Designing a minibinder against a flavin reductase family protein

Let us begin with an arginine. It sits in a loop near the C-terminus of our target, a flavin reductase family protein from Micrococcales, and offers a positive charge to pair with and a long side chain to lean against. All the structures and outcomes we discuss are computed predictions, and none comes from an experiment.

Here is the target: MTQTPLAREEFTAVFRQHPAGVAVVTLLDGDRPVGFTATSVISVSAEPPIFAFSINNTSSSWPALERAERVTANLLADDQRAVSTTFATSGIDRFAEAEWEQLPSGDAVLTGVAGRISGRVLQRVPAGSSHLVLVEADAAEVGGREPLVYRNRVYHQLLEYEI

And here is our starting minibinder, 70 residues long: SEYAPILEEYRAGRLTPVELIQNFLMSVGQEIDNFMRPEEVEEVKRMQKIAREMLAEGGKNIDDLINFLQ

Predicted complex (target, then binder):
Amino acid sequence: MTQTPLAREEFTAVFRQHPAGVAVVTLLDGDRPVGFTATSVISVSAEPPIFAFSINNTSSSWPALERAERVTANLLADDQRAVSTTFATSGIDRFAEAEWEQLPSGDAVLTGVAGRISGRVLQRVPAGSSHLVLVEADAAEVGGREPLVYRNRVYHQLLEYEI
Amino acid sequence: SEYAPILEEYRAGRLTPVELIQNFLMSVGQEIDNFMRPEEVEEVKRMQKIAREMLAEGGKNIDDLINFLQ
Repeated sequence: MTQTPLAREEFTAVFRQHPAGVAVVTLLDGDRPVGFTATSVISVSAEPPIFAFSINNTSSSWPALERAERVTANLLADDQRAVSTTFATSGIDRFAEAEWEQLPSGDAVLTGVAGRISGRVLQRVPAGSSHLVLVEADAAEVGGREPLVYRNRVYHQLLEYEI
Repeated sequence: SEYAPILEEYRAGRLTPVELIQNFLMSVGQEIDNFMRPEEVEEVKRMQKIAREMLAEGGKNIDDLINFLQ
């Protein structure tokens, strides 16, 4: 039995409506900081600690990530829409006005985030027009701030249900 | 249009002009590398550059962006 391939528009319509936490993935390429906005960061395993994200093969960040030994996922706070936009915009110096630092571990990280997790790249798995990147985590911080959410081309804050 | 949700939020008063620009830049940034056909990319890149300039000027004159989003 043969299925008709799903149309691009049908695929994107489903995921456009699915809410996602907003992250910025950061790394160093030599001494140069590199980063891009991702809505695909997921927890994969707690033991060993593994997280993952996807990156398009044509992303300006892919060449650096293809070489990278270490990356950080910076989970953005709900007041960091400008950060999200900056790291999603091509053709600018994304780090020119960013609030970032290099940790003693060597990792480039953003400040003011809801949380962050860093580690070693384990695998870069080809997946269509993208790669799925698996990372074994060895450092993390929870910032205690509310997360930034993105759905249907609009940013959102979380609201708790009332009891 | 594909951008109707952003424009609806703006027209409802839930987005400032700066926030409209930010939402546009986020949306195209997530899609330009993977989900756009080549013929779409050049026009979107042109508007992206204009939108960056609008943002740098504090969102004071966004009429061209509003027209593009319609």

That arginine is the target's Arg153, and the binder's N-terminus and first helix gather around it. The binder's second helix runs past target Arg81, Thr85, Tyr150 and Tyr155, the following loop reaches target Asn56, and the third helix meets target Thr89. Each variant carries substitutions in the binder and is compared with the current lead, our best design so far.

1. We start with Glu19Gln/Glu31Met, and predicted affinity decreases. Binder Glu19, in the second helix, gives up a salt bridge to target Arg81, while Glu31, in the loop, gives up bridges to target Arg16 and Arg153. The neutral replacements hardly reach the target. Lost charge pairing is a likely cost, though we cannot apportion it between the positions.

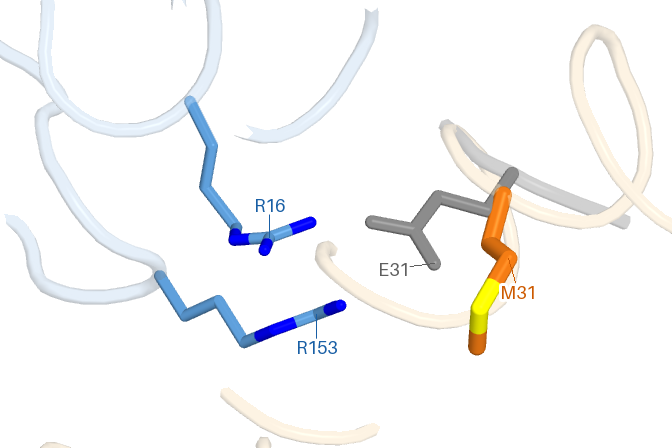
Glu31Met beside target Arg16 and Arg153, with the old side chain gray, the new one orange and target residues blue. Throughout, dashed lines are the polar contacts of just the one model drawn; the text follows the consensus of the predictions, so the two can differ.

2. With Glu2Arg/Phe35Tyr, predicted affinity is essentially unchanged. Near the binder's N-terminus, Arg2 trades a salt bridge with target Arg153 for a like-charge approach, yet lies against that residue and keeps the backbone hydrogen bond, which may compensate. In the binder's loop, Tyr35 still touches target Thr12 but loses the backbone bond to Arg8. We keep the starting design.

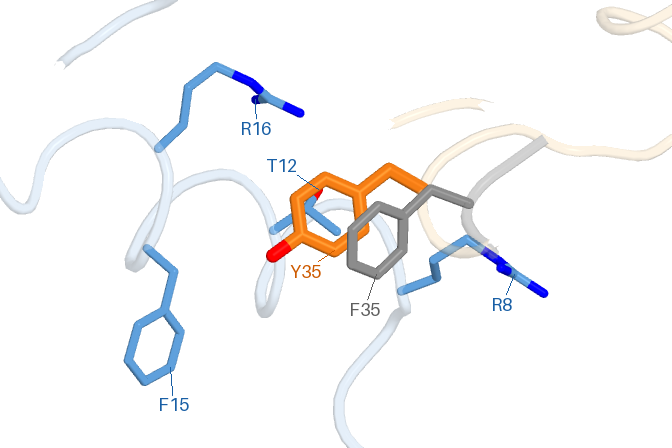
Phe35Tyr among target Arg8, Thr12, Phe15 and Arg16.

3. Glu19Thr/Gln22Met, both in the second helix, comes out about level by the score. The bridge to target Arg81 disappears again, but binder Met22 spreads across target Arg81, Ala82 and Thr85, retaining the backbone bond to Thr85. Added packing may offset the lost charge pair. Neither substitution is carried forward.

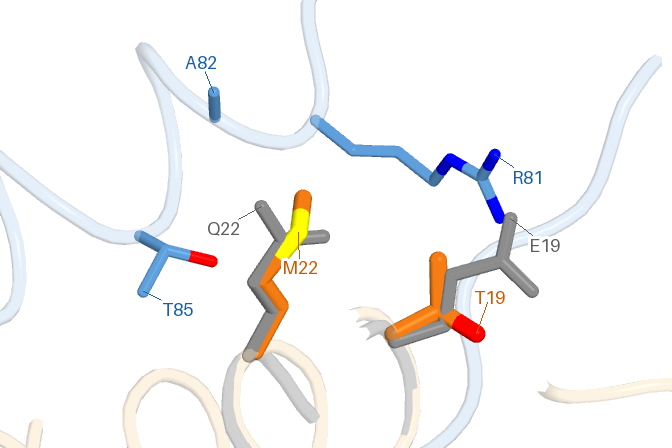
Gln22Met and Glu19Thr with target Arg81, Ala82 and Thr85.

4. Next is Glu19Trp/Asp33His, for which predicted affinity decreases sharply. In the current lead, binder Glu19 pairs with target Arg81, and loop residue Asp33 rests against target Asn56 and Thr58. The variant cannot be placed reliably on the target, so we have no new contacts to explain the loss.

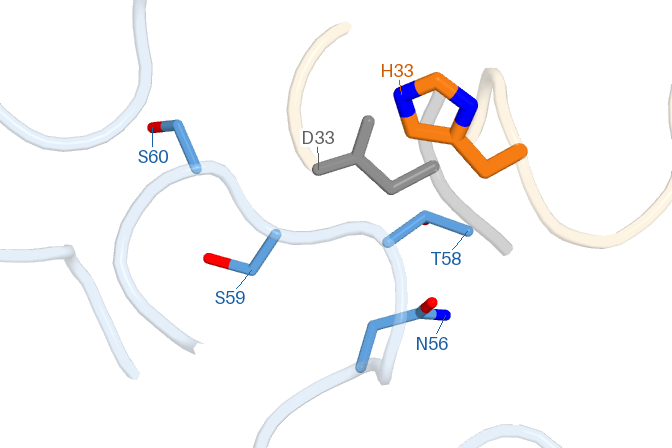
Asp33His near target Asn56, Thr58, Ser59 and Ser60.

5. Ile6Trp/Gln22Leu/Asp33Leu is far inferior by the score. The original residues, in the first helix, second helix and loop, touch target Arg153, Thr85 and Asn56 respectively. A bulky indole and the removal of polar groups could each disturb the fit, but the predicted arrangement is too uncertain to say which matters.

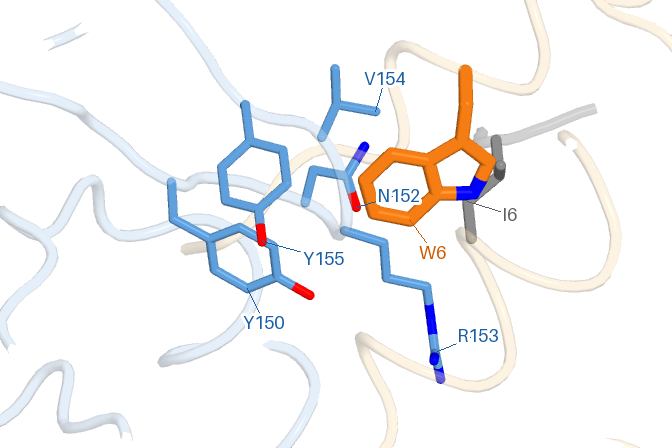
Ile6Trp, overlaid on the earlier pose, with target Asn152, Arg153 and Val154.

6. For Ile6Gln/Asp33His/Arg52His, predicted affinity holds about steady. Binder Gln6 swaps packing against target Arg153 for a hydrogen bond to its backbone, and binder His33 meets target Phe36 and Ile55. In the third helix, His52 bonds to target Glu97 instead of Ser90. Contacts with target Asn152 and Val154 made by binder Pro5 and Glu9 vanish, perhaps cancelling the gains. Histidine at 33 can thus be accommodated, but the current lead stands.

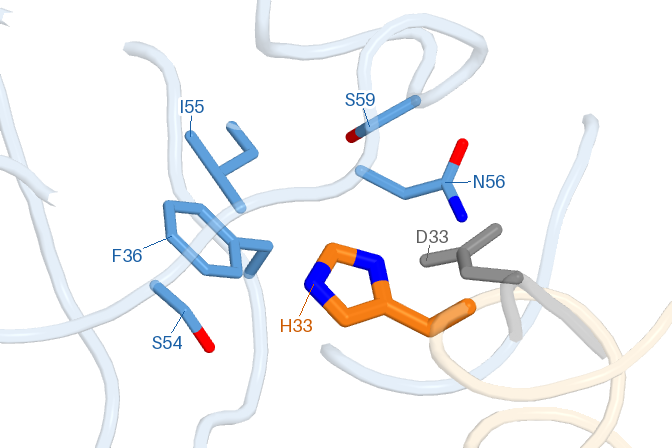
Asp33His near target Phe36, Ile55 and Asn56, with the old binder overlaid on the new pose.

7. Now take Gln22Glu/Gln30Glu: predicted affinity increases. Binder Glu22 keeps its hold on target Thr85 and adds a salt bridge to Arg81. In the binder's loop, Gln30 only grazes the surface, whereas Glu30 hydrogen-bonds to target Asn56, Ser60 and Ser90 and pairs with Arg94. Meanwhile binder Glu31 leaves target Arg16 and Arg153 for Phe36 and Ser59. Carboxylates plausibly suit these hydroxyls and arginines, and both substitutions enter the current lead.

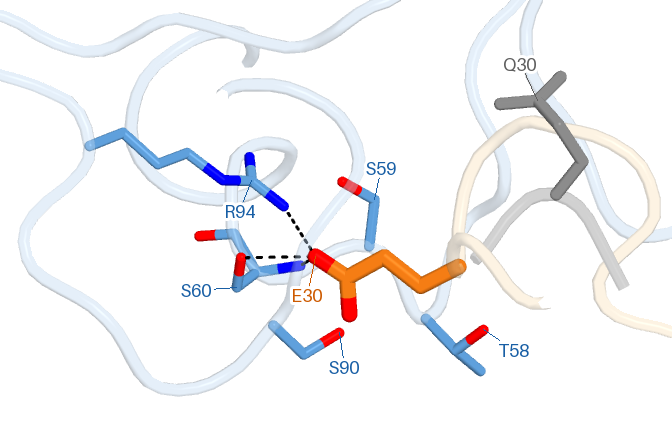
Gln30Glu near target Ser60, Ser90 and Arg94, with the old binder overlaid on the new pose.

8. Asn34Pro/Arg52Tyr is superior by the score. In the binder's loop, Asn34 now merely brushes target Arg8, while Pro34 settles against target Asn56 and may stiffen the backbone. On the third helix, Tyr52 lies against target Thr89 and Ile92 as the arginine does, but without the bond to Ser90. We carry both forward and cannot credit either alone.

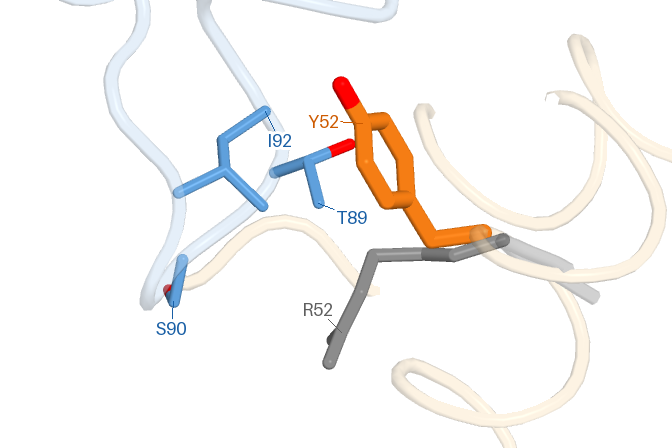
Arg52Tyr beside target Thr89, Ser90 and Ile92.

9. Met26Asp/Glu31Met brings a large decrease in predicted affinity. In the current lead, second-helix Met26 nestles among target Val22, Thr37, Tyr150 and Tyr155, while binder Glu31 bonds to target Ser59 and pairs with Arg94. No dependable pose emerges for the variant. Putting charge into a largely nonpolar patch and removing it from a polar one could both be costly.

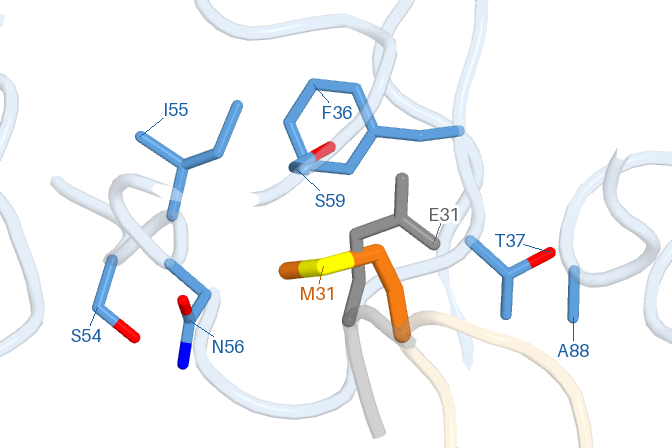
Glu31Met among target Phe36, Ile55, Asn56 and Ser59.

10. By the score, Glu31Lys/Gln48Ala is greatly inferior. Binder Gln48, in the third helix, scarcely reaches target Ser90, so suspicion falls on the loop, where lysine would bring positive charge toward target Arg94. That remains an inference, since the variant's position on the target is unresolved.

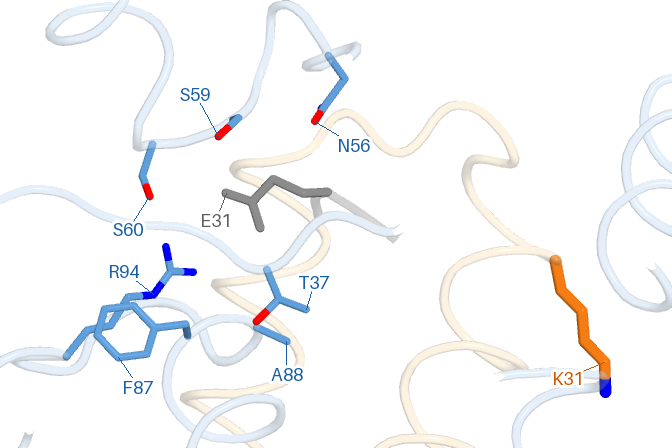
Glu31Lys, overlaid on the earlier pose, with target Asn56, Ser59 and Arg94.

11. With Asn23Glu/Glu30Ile, predicted affinity decreases steeply. In the current lead, second-helix Asn23 bonds to the backbone of target Tyr155, and binder Glu30 to both backbone and side chain of target Ser60. An isoleucine side chain cannot hydrogen-bond, and glutamate lacks asparagine's donor group. Either might matter, but we have no trustworthy complex to inspect.

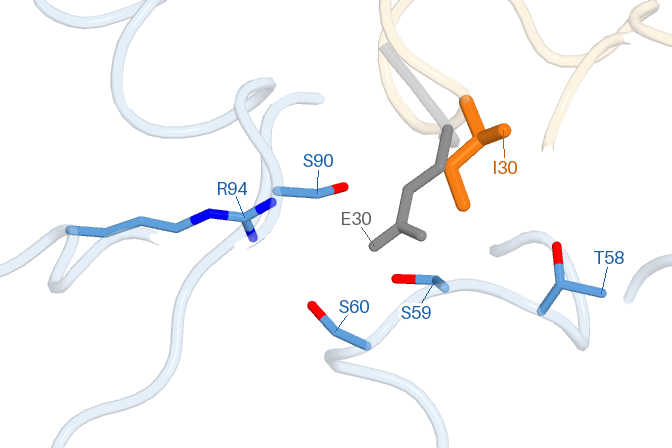
Glu30Ile near target Ser59, Ser60, Ser90 and Arg94.

12. Met26Glu/Glu31Tyr proves far inferior by the score, and it finds no settled placement. Glutamate is close to methionine in length, yet it would bring charge toward target Val22 and Tyr150. Tyrosine in the binder's loop cannot reproduce the salt bridge to target Arg94. We may be seeing the same mismatches as in variant 9.

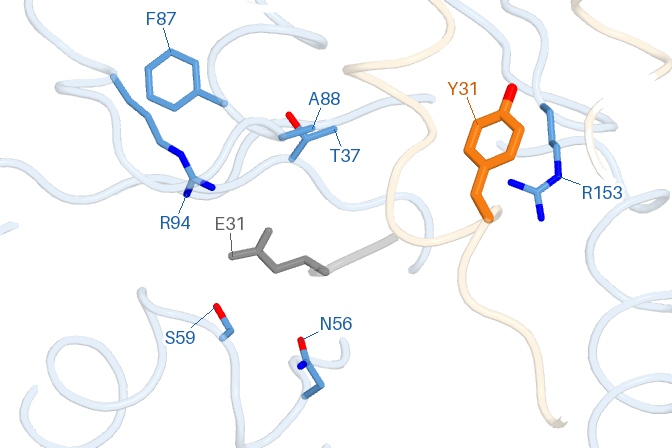
Glu31Tyr, overlaid on the earlier pose, with target Ser59, Phe87 and Arg94.

13. Consider Ser27Ile/Glu30Leu, where predicted affinity decreases greatly. On the second helix, Ile27 still touches target Arg153 but lacks the backbone bond that serine makes there. Binder Leu30 leaves target Ser59 and Ser60 for Thr37 and Tyr150, and the whole binder shifts, shedding N-terminal contacts. This suggests that the original polar interactions help hold it in register.

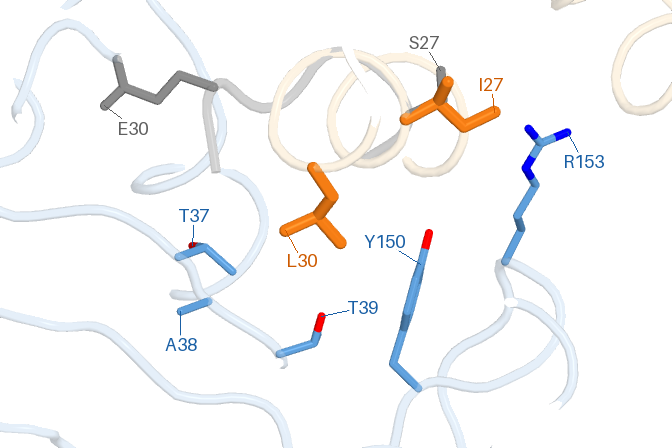
Glu30Leu and Ser27Ile near target Thr37, Tyr150 and Arg153, with the old binder overlaid on the new pose.

14. Pro5Val/Ile6Glu/Phe35Asn is inferior by the score, and by a wide margin. In the first helix, Glu6 adds a salt bridge to target Arg153, but Val5 loses proline's contact with target Asn152. In the loop, Asn35 lets go of target Arg8. The new charge pair apparently cannot make up for losses in separate parts of the interface.

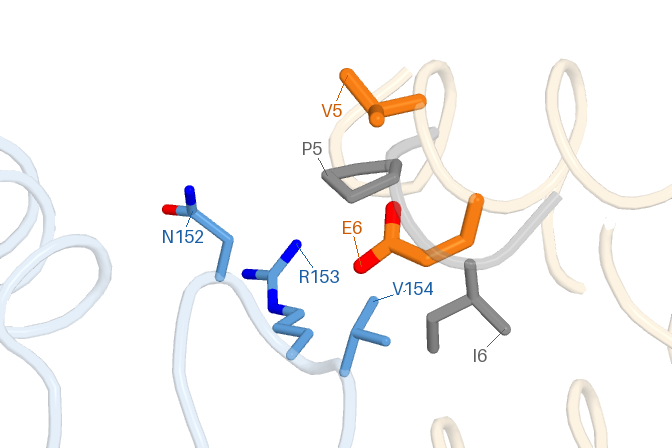
Ile6Glu and Pro5Val beside target Asn152, Arg153 and Val154.

15. With Glu2Gln/Met36Arg/Arg37Lys, predicted affinity increases. Binder Gln2 replaces the salt bridge to target Arg153 with a hydrogen bond, preserving the packing and backbone bond. In the binder's loop, Arg36 and Lys37 make no lasting target contact, so a glancing touch on target Arg8 and a bridge to target Glu9 disappear. These contacts do not clearly explain the gain, but all three substitutions join the current lead.

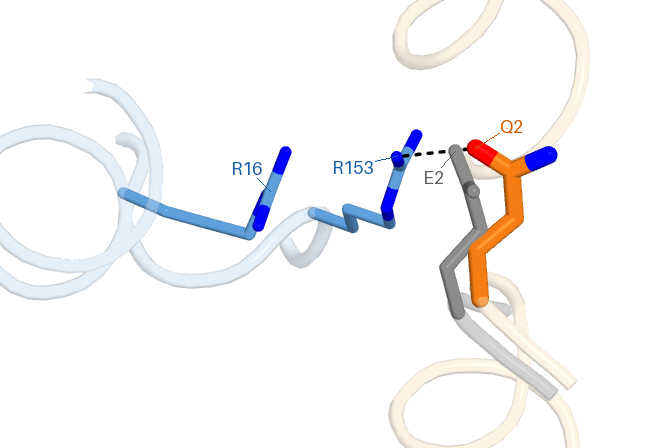
Glu2Gln with target Arg16 and Arg153.

16. For Glu9Ser/Met26Ile/Glu31Ala, we see a large decrease in predicted affinity. First-helix Ser9 no longer reaches target Val154. Binder Ile26 keeps target Thr37, Tyr150 and Tyr155 but misses Val22, and binder Ala31 keeps target Phe36 while losing Ser59 and Arg94. Each replacement has a shorter reach, and each may contribute.

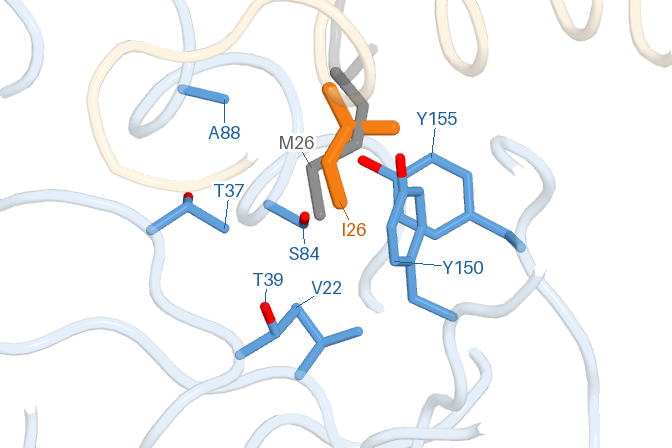
Met26Ile among target Val22, Thr37, Tyr150 and Tyr155.

17. Leu25Phe/Tyr52Trp comes out far inferior by the score. In the current lead, second-helix Leu25 rests on target Thr85, and third-helix Tyr52 on target Thr89 and Ile92. Larger side chains may crowd this stretch, although without a credible pose for the variant that is conjecture.

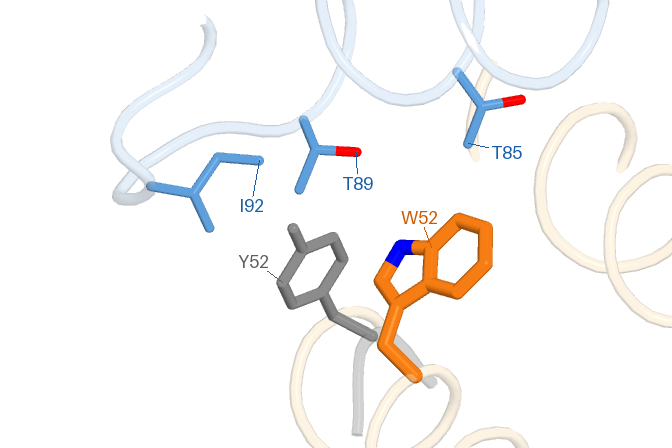
Tyr52Trp, overlaid on the earlier pose, with target Thr85, Thr89 and Ile92.

18. Under Asn23Trp/Gly29Tyr, predicted affinity decreases sharply. Where the binder's loop glycine only skims target Ala88, Tyr29 contacts target Ser59 and Ala88 and bonds to Ser90 and Arg94. Binder Trp23, however, abandons the bond to target Tyr155 and leans on Arg153. The binder moves, and its Gln2 loses its hydrogen bonds to target Arg153. New contacts seem to come at the expense of established ones.

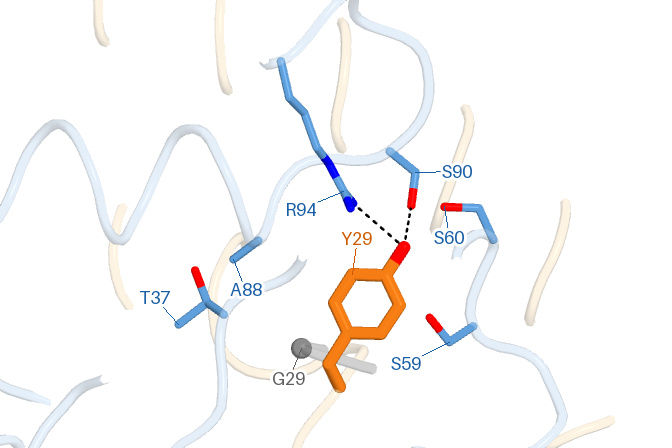
Gly29Tyr near target Ser59, Ala88, Ser90 and Arg94, with the old binder overlaid on the new pose.

19. Pro5Tyr/Glu31Met is greatly inferior by the score. First-helix Tyr5 keeps target Asn152 and adds Val154. Binder Met31 lies against target Phe36, Ile55 and Asn56 but forfeits the hydrogen bond to Ser59 and the bridge to Arg94. Packing appears a poor substitute for those polar interactions, though the tyrosine may share the blame.

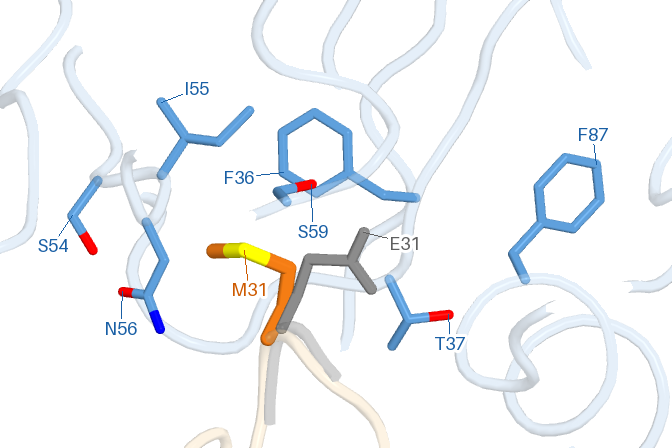
Glu31Met with target Phe36, Ile55, Asn56 and Ser59.

Our best design overall is variant 15, far superior to the start by the score and with a confidently predicted interface. It combines Gln22Glu/Gln30Glu, Asn34Pro/Arg52Tyr and Glu2Gln/Met36Arg/Arg37Lys.

Here is its sequence: SQYAPILEEYRAGRLTPVELIENFLMSVGEEIDPFRKPEEVEEVKRMQKIAYEMLAEGGKNIDDLINFLQ

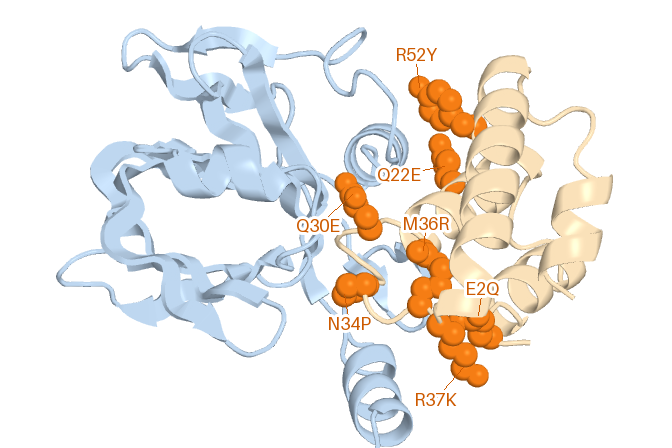
The final complex, with the target pale blue, the binder pale orange and side chains that differ from the start as orange spheres.

So what does this target want? The predictions favor glutamates at binder positions 30 and 31, where they meet target Ser59, Ser60 and Arg94. Every variant that removes either glutamate fares worse, though always alongside other substitutions. On the second helix, the favored design sets Glu19 and Glu22 against target Arg81, Asn23 against the backbone of target Tyr155, and the long, unbranched, nonpolar Met26 into the patch around target Val22 and Tyr150.

Around target Asn152 and Arg153, the predictions favor packing and hydrogen bonds from binder Gln2, Pro5, Ile6 and Ser27, with no salt bridge required. Binder Leu25, Ile32, Pro34, Phe35 and Tyr52 supply further packing. The combinations to avoid, by these predictions, are those that put an acid at binder position 26, strip the acid from 30 or 31, or bring large rings into 23 and 29 together or 25 and 52 together.